Designing a minibinder against a Rhodanobacteraceae asparagine synthase

A histidine sits on a helix of this target, among leucines and arginines, offering a ring that can both pack against a neighbour and form hydrogen bonds. The protein is an asparagine synthase from Rhodanobacteraceae, possibly just one domain of it, and the binder was a helical miniprotein of 66 residues. Every structure and binding effect described here was computed, and none was measured.

Target sequence: MHRLHAQAALDGLHPSRWPGVPATLLERSRHSGLGRRHLARAMLREQPRVFGPDSGRWDDWVAQEPWLAWPQPEIDTFTRELGAIAFGPAVRVTVERGEVLFLREALGLDAWRRAQAADPWCGPAPEAVRHMGRAAIQRCGRDAQSLRDAIYERGKIEFLGHAGRRDARLAERLALAYATAPTLPCAKESWLPATAVPALLAERAKPTDDGDAPAVEAQPE

Starting binder: SSSLFKWILKFMKEFPDAPKDEIEEFLEIILDTLEENGSSDKELKELLEEALEEFKEEKKEEEEEE

Backbone model:
């Protein structure tokens, strides 16, 4: 069971989990039977709290936490979405033309619209969240990469906070998907309400054949 | 690097009982990737080449016994 858990998780782990191994070797190893087993054995040794015999209820968690099966790039994409949504209150109050153009260029139009439109608080967001978001944007100094990094770091805190509310070992598991992670636990540092990540995960899991084919609603041309 | 060298040495210690064709396949993947990346670690390349040759000889002997 434990070896199967580590093997099932491999695609979701950040390459830095195998220090010094070139990216091309890691990729080729994941497509070799012995290569996958060797990568997984390294994780069993380095992360016994996550993958060892006392790692908890993996099968129950996989049923409830769909991100446990995601490849690492999908985890990154969702993390960035969480960060953009968490910055929503600050983005919505940004009205100066030069700053609006900066936000749109740094985030991309889709993420900027997502940050404008999403309402996980179902009402007014806490004033502190808006103020912290504005301060973080101002600290970026119109540097697009600094803003993207701040968004990503916020997304990590929100996602790790979610995982940690369920179980501390889930947060440790999720942290392995990132090159660097903030100090755990993260739940008290969340800007989003506790219902936000579960709701977004539920939206992502909805079947596409529930009576109407979904339009590609997030991708206007 | 020493982390990659250690990782490969652990493979060679941990899977001696795996099927020889699987060991040969993975050793070839490692060696080919290091050569494509221009690795200058001669000791590691020599270790991998020696191990690969040993498994090829063992595989050949097994086929001849049949």
């Amino acid at each position: 069971m434990h070896r199967l858990h580590a093997q099932a998780a491999l695609d979701g782990l950040h390459p830095s989990r195998w220090p010094g191994v070139p990216a091309t070797l890691l990729e080729r190893s994941r497509h070799s039977g012995l290569g996958r087993r060797h990568l997984a054995r390294a994780m069993l040794r380095e992360q016994p709290r996550v993958f060892g015999p006392d790692s908890g209820r993996w099968d129950d968690w996989v049923a409830q936490e769909p991100w446990l099966a995601w490849p690492q790039p999908e985890i990154d994409t969702f993390t960035r979405e969480l960060g953009a949504i968490a910055f929503g209150p600050a983005v919505r109050v940004t009205v100066e033309r030069g700053e609006v153009l900066f936000l749109r260029e740094a985030l991309g139009l889709d993420a900027w619209r997502r940050a404008q439109a999403a309402d996980p608080w179902c009402g007014p967001a806490p004033e502190a969240v808006r103020h912290m978001g504005r301060a973080a944007i101002q600290r970026c100094g119109r540097d697009a990469q600094s803003l993207r990094d701040a968004i990503y770091e916020r997304g990590k805190i929100e996602f790790l906070g979610h995982a940690g509310r369920r179980d501390a070992r889930l947060a440790e598991r999720l942290a392995l998907a990132y090159a660097t992670a903030p100090t755990l636990p993260c739940a008290k540092e969340s800007w989003l309400p506790a219902t936000a990540v579960p709701a977004l995960l539920a939206e992502r899991a909805k079947p596409t054949d529930d009576g109407d084919a979904p339009a590609v609603e997030a991708q206007p041309e | 690097s020493s982390s990659l060298f250690k990782w490969i040495l652990k493979f060679m210690k941990e899977f001696p009982d795996a099927p020889k064709d699987e060991i040969e396949e993975f050793l070839e993947i490692i060696l080919d990737t290091l050569e494509e990346n221009g690795s200058s670690d001669k000791e590691l390349k020599e270790l991998l080449e020696e191990a690969l040759e040993e498994f090829k000889e063992e595989k050949k002997e097994e086929e001849e016994e049949e």

The histidine is the target's H38. Around it lie L34, G35 and L39, the positively charged R37, R41 and R45, a helical stretch carrying T24, L25, R28 and S29, and a loop running from W18 to P22. The binder faced this surface with its first two helices. At each step, a script made one or more replacements in the template, meaning the best design so far.

Step 1. F11A shortened a phenylalanine in the binder's first helix that had rested against the target's L34 and H38. The variant's affinity was estimated to be far lower than the template's, and it was set aside. No reliable bound arrangement emerged. Alanine keeps only a methyl group where the ring had been, so it probably left a hole in the middle of the interface.

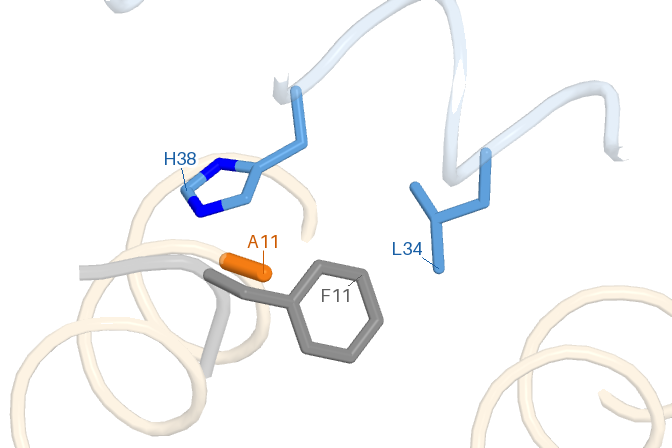
Binder replacement F11A beside target L34 and H38, with the old side chain in gray, the new one in orange and target residues in blue. The close-ups each come from a single predicted structure, whose polar contacts are dashed; a bond that most other predictions lack is treated as absent in the text.

Step 2. E36A replaced a glutamate in the binder's second helix that had formed a salt bridge with the target's R28. Incorporating it was predicted to reduce affinity, so the glutamate stayed. A36 made no lasting contact with the target, which suggested that the charge pair was worth having even near the edge of the site.

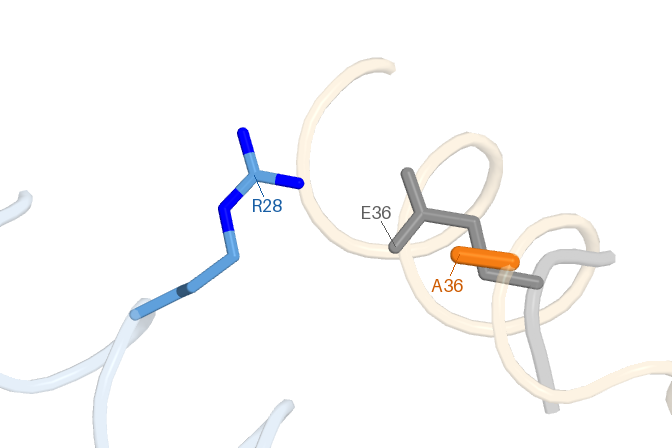
Binder replacement E36A beside target R28.

Step 3. K10Q, E14D and F26Y came together. In the binder's first helix, K10 had sat near the like-charged target R45, while E14 formed a salt bridge with that arginine. In the second helix, F26 had lain against target S29, L34, G35 and H38. With these replacements, the binder was modelled to grip the target better, and it became the template. Q10 now packed against R45, presumably without the old repulsion. D14 kept the salt bridge and added packing and a backbone hydrogen bond with R41. Y26 hydrogen-bonded to S29 and lay against S29 and G35, though no longer L34 or H38. Each change made chemical sense, but their contributions could not be separated.

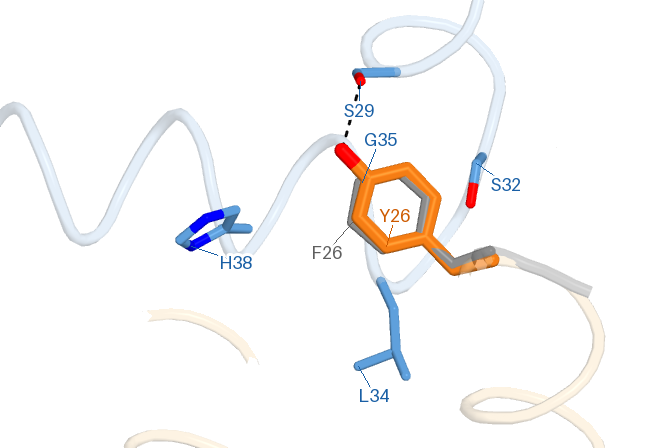
Binder replacement F26Y among target S29, S32, L34, G35 and H38.

Step 4. W7E, Y26S and I29Y changed both of the binder's contacting helices. W7 had nestled among target V21, L25, H38 and L39 and hydrogen-bonded to H38. Y26 had met S29 and G35, and I29 had leaned on R28. For this trio, predicted binding was much lower, and the template stood. The model could not place the binder with confidence. Losing two aromatic rings and putting a charge into a largely oily pocket were plausible causes, though no single replacement could be blamed.

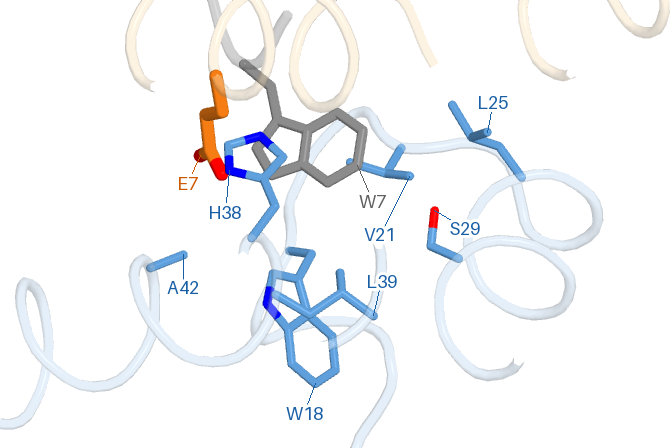
Binder replacement W7E, overlaid on the template's pose, with target W18, V21, L25, H38 and L39 among the residues drawn.

Step 5. Y26P put proline in place of the binder tyrosine that had bonded to target S29 and covered G35. Predicted binding after this replacement was sharply reduced, and it was dropped. The complex had no well-defined arrangement. Proline offers neither an aromatic face nor a hydroxyl, and it may also have bent the second helix.

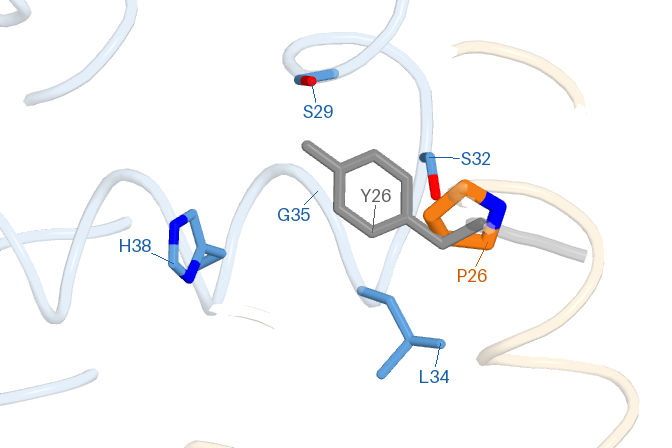
Binder replacement Y26P near target S29, L34, G35 and H38.

Step 6. F11T, E22N and I29R altered binder residues that had touched target L34 and H38, L34 alone, and R28, respectively. This variant's estimated affinity fell far below the template's, and none of the three was kept. Its position on the target was uncertain. Threonine is too small to stand in for the ring, and a new arginine might have repelled R28, but either explanation was only an inference.

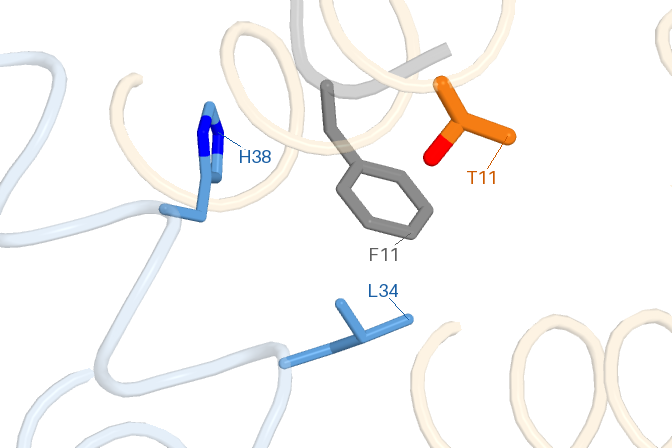
Binder replacement F11T, overlaid on the template's pose, beside target L34 and H38.

Step 7. Y26K exchanged the binder's ring over target S29 and G35 for a flexible, positively charged chain. The replacement was expected to reduce affinity greatly and was discarded. No convincing complex was found. Lysine suits helices well, so the likelier problems were the missing flat surface and a positive charge brought into an arginine-rich site.

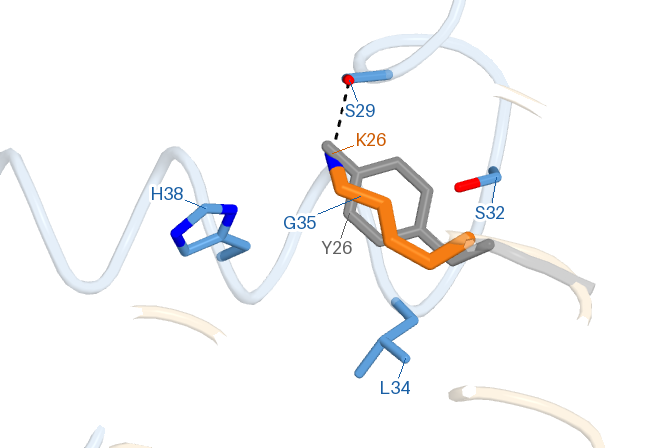
Binder replacement Y26K near target S29, L34, G35 and H38.

Step 8. Y26D put a short, negatively charged side chain at the same binder position, where tyrosine had met target S29 and G35. With aspartate, the binder was predicted to hold the target far less well, and tyrosine remained. The model did not settle on a binding mode. Since both charges had fared badly, the common loss was probably the ring: glycine has no side chain, so G35 leaves room that a broad aromatic group can fill.

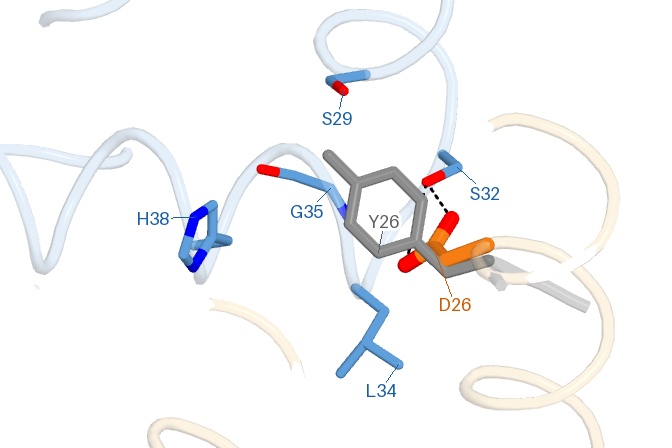
Binder replacement Y26D near target S29, L34, G35 and H38.

Step 9. F11Y added a hydroxyl to the binder ring that had packed against target L34 and H38. For this replacement, computed binding was much lower, and phenylalanine was retained. There was no trustworthy complex to inspect. The tip of the ring may have been too enclosed to accept an extra polar group. The same chemical change had been part of a gain at binder position 26, where target S29 offered a hydrogen-bond partner.

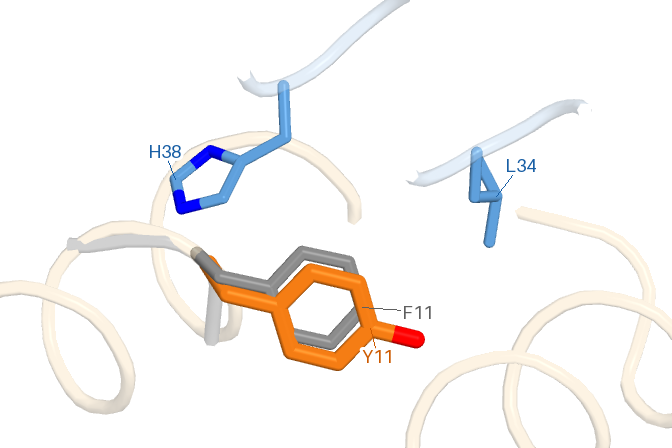
Binder replacement F11Y beside target L34 and H38.

Step 10. E22V replaced a glutamate in the binder's second helix that had lain against target L34. Binding afterwards was predicted to be reduced, and the template was unchanged. V22 still touched L34, but the binder's A18, in the preceding loop, lost its contact with that leucine. Valine branches close to the backbone and is a poorer helix former, so it may have shifted this corner despite being more hydrophobic.

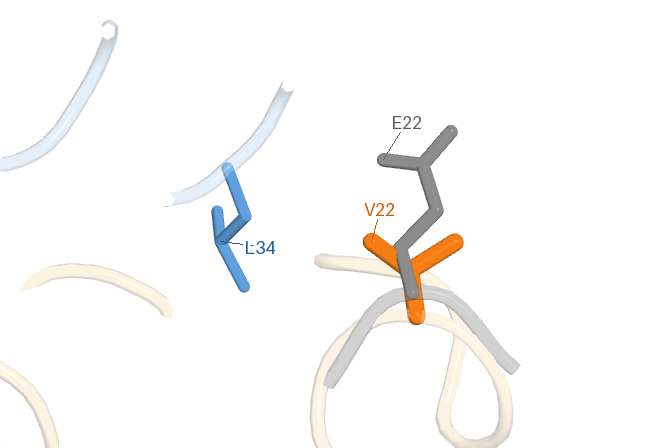
Binder replacement E22V beside target L34.

Step 11. L4Q, F11Y and D14Q all fell in the binder's first helix. L4 had touched target V21 and P22, F11 had touched L34 and H38, and D14 had engaged R41 and R45. The variant's affinity was estimated to be far below the template's, and it went no further. It could not be placed reliably. F11Y had done as much on its own, so this step revealed little about the two glutamines.

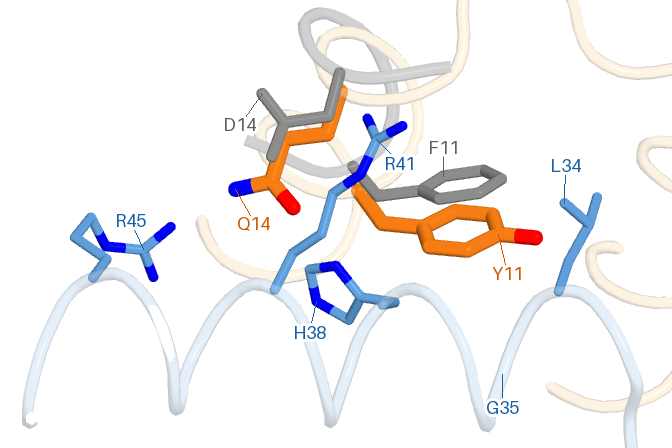
Binder replacements F11Y and D14Q near target L34, G35, H38, R41 and R45.

Step 12. P16E changed a proline in the loop after the binder's first helix, which had made no consistent contact with the target. Incorporating it was predicted to boost affinity, and this design became the template. E16 did not reach the target either, but the binder's Q10 gained packing against target H38. The contacts did not fully explain the gain. A freer loop may have let the helix settle, or the negative charge may have suited the arginine-rich surface from a distance.

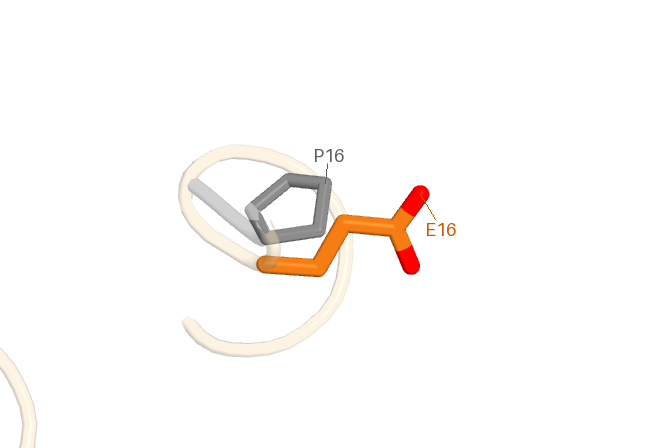
Binder replacement P16E, with no target residue close enough to be drawn.

Step 13. F11L put a nonaromatic but still hydrophobic side chain where the binder's phenylalanine had met target L34 and H38. With leucine, the binder was modelled to grip the target worse, so it was not adopted. L11 kept both partners, but the surrounding contacts shifted. Binder E22 gained a salt bridge with target R37, and I23 and Y26 gained packing on L34. Meanwhile, binder W7 lost target A42, Q10 lost H38 and A18 lost L34. Leucine cost less than alanine or tyrosine had, which fitted a space that preferred a bulky, wholly nonpolar occupant shaped like phenylalanine.

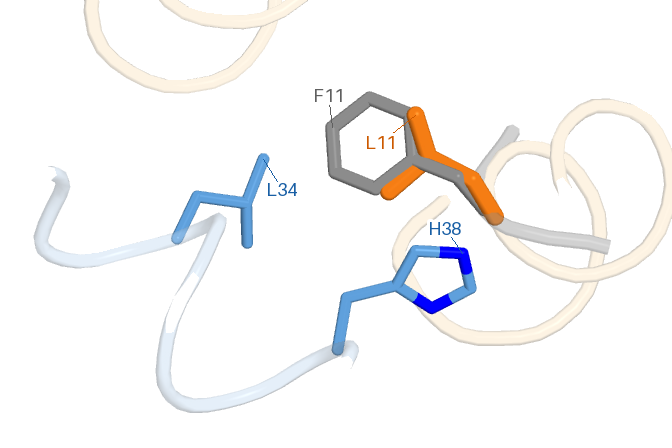
Binder replacement F11L beside target L34 and H38.

Step 14. S3A and Y26S changed a serine near the binder's N-terminus that had only grazed target P19 and G20, and the tyrosine over S29 and G35. For this pair, predicted binding was far lower, and neither was carried forward. No dependable complex resulted. Y26S was the likelier cause, given the other replacements at that position: serine has a hydroxyl, but lacks tyrosine's reach and packing surface.

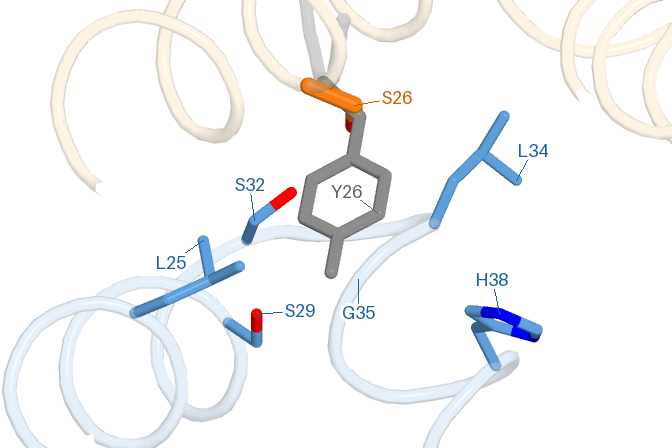
Binder replacement Y26S, overlaid on the template's pose, near target L25, S29, L34, G35 and H38.

Step 15. K13E, D32N and E57R were spread across the binder's three helices. D32 had just brushed target R28, while K13 and E57 had no regular partner on the target. Predicted binding was essentially unchanged, and the template stayed. N32 still only brushed R28, and E13 and R57 remained out of contact. These positions were probably too peripheral to matter much, although opposing effects could have cancelled.

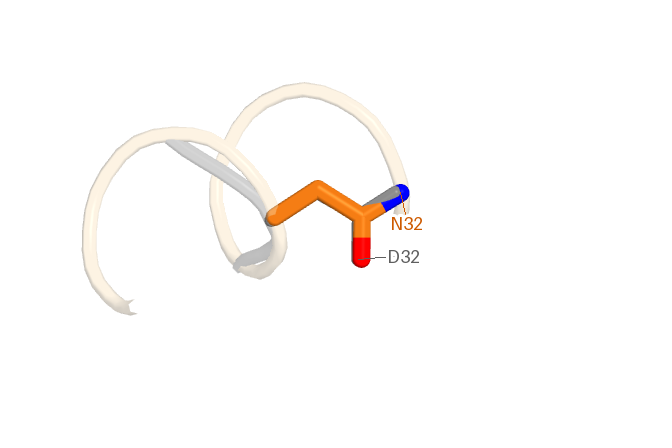
Binder replacement D32N, with no target residue close enough to be drawn.

Step 16. S3H enlarged the binder serine that had skimmed target P19 and G20. The variant's affinity was estimated to be close to the template's, and serine was kept. H3 did pack against both loop residues, but added contact at this outer edge apparently counted for little.

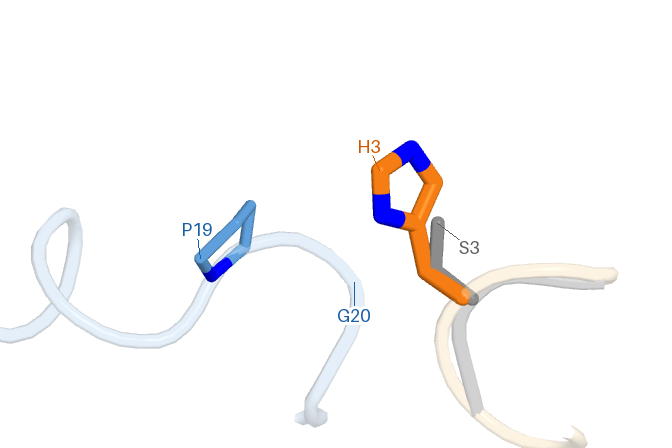
Binder replacement S3H beside target P19 and G20.

Step 17. L4M and E24I were made together. In this template, the binder's L4 had touched target P22, while E24, in the second helix, had no steady partner on the target. Incorporating the pair was predicted to raise affinity, and it gave a new template. M4 reached V21 and L25 as well as P22, and the neighbouring binder S3 settled against G20. I24 remained out of contact. Methionine's long, flexible chain plausibly fitted this hydrophobic patch better, though an indirect contribution from I24 could not be excluded.

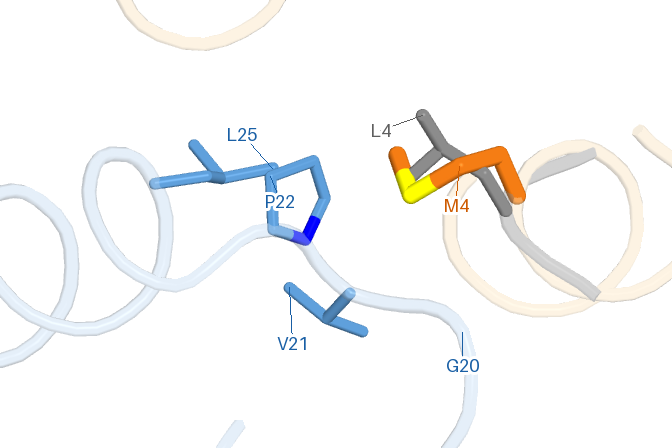
Binder replacement L4M beside target G20, V21, P22 and L25.

Step 18. F15W enlarged a ring in the binder's first helix that had packed against target L34, R37, H38 and R41. With tryptophan, the binder was predicted to grip about as well as before, and phenylalanine stayed. W15 kept those partners and added a hydrogen bond to H38. The position evidently had room for a larger ring, but the new bond may only have repaid the cost of giving up water.

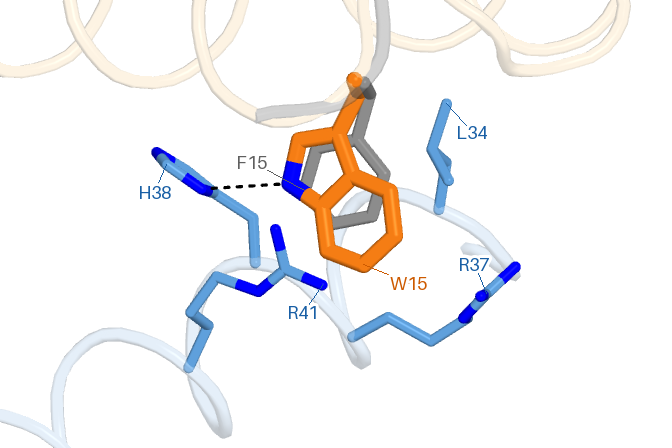
Binder replacement F15W among target L34, R37, H38 and R41.

The best design was the template from step 17, which carried L4M, K10Q, E14D, P16E, E24I and F26Y. Its interface was modelled with confidence, and its predicted binding was far better than the starting binder's.

Final binder: SSSMFKWILQFMKDFEDAPKDEIIEYLEIILDTLEENGSSDKELKELLEEALEEFKEEKKEEEEEE

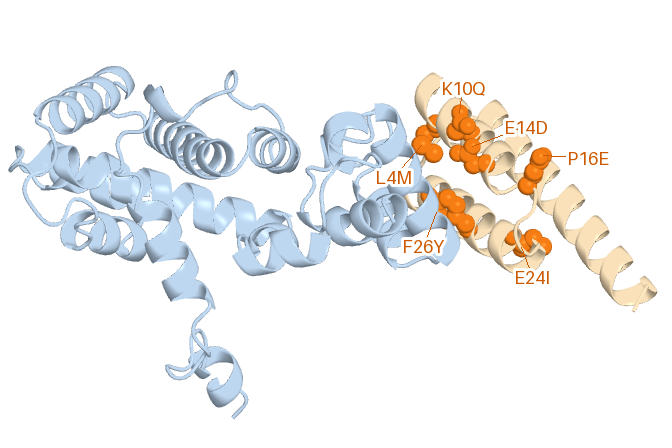
The whole final complex, with the target in pale blue, the binder in pale orange and side chains that differ from the start as orange spheres.

For this target, the predictions favored a core of aromatic rings around its L34, G35 and H38. Binder position 11 did best with phenylalanine: leucine was a step down, and alanine or tyrosine was far worse. Position 26 suited an aromatic ring, with tyrosine also bonding to target S29, whereas proline and either charge fared very badly. Position 15 accepted phenylalanine or tryptophan. Binder W7 lay against target W18, V21, H38 and L39 and looked worth keeping, though it was never replaced alone.

Around that core, the predictions favored acidic binder residues facing the target's arginines, with E36 at R28 and, on less direct evidence, D14 at R45 beside a neutral Q10. The best design also had a flexible hydrophobic M4 against target V21, P22 and L25, and it benefited from glutamate in place of proline at binder position 16. The changes to avoid were shrinking or charging the core rings, adding a hydroxyl at position 11, putting valine at position 22 and removing the acid at position 36. Extra contacts alone, as at positions 3 and 15, brought no predicted gain.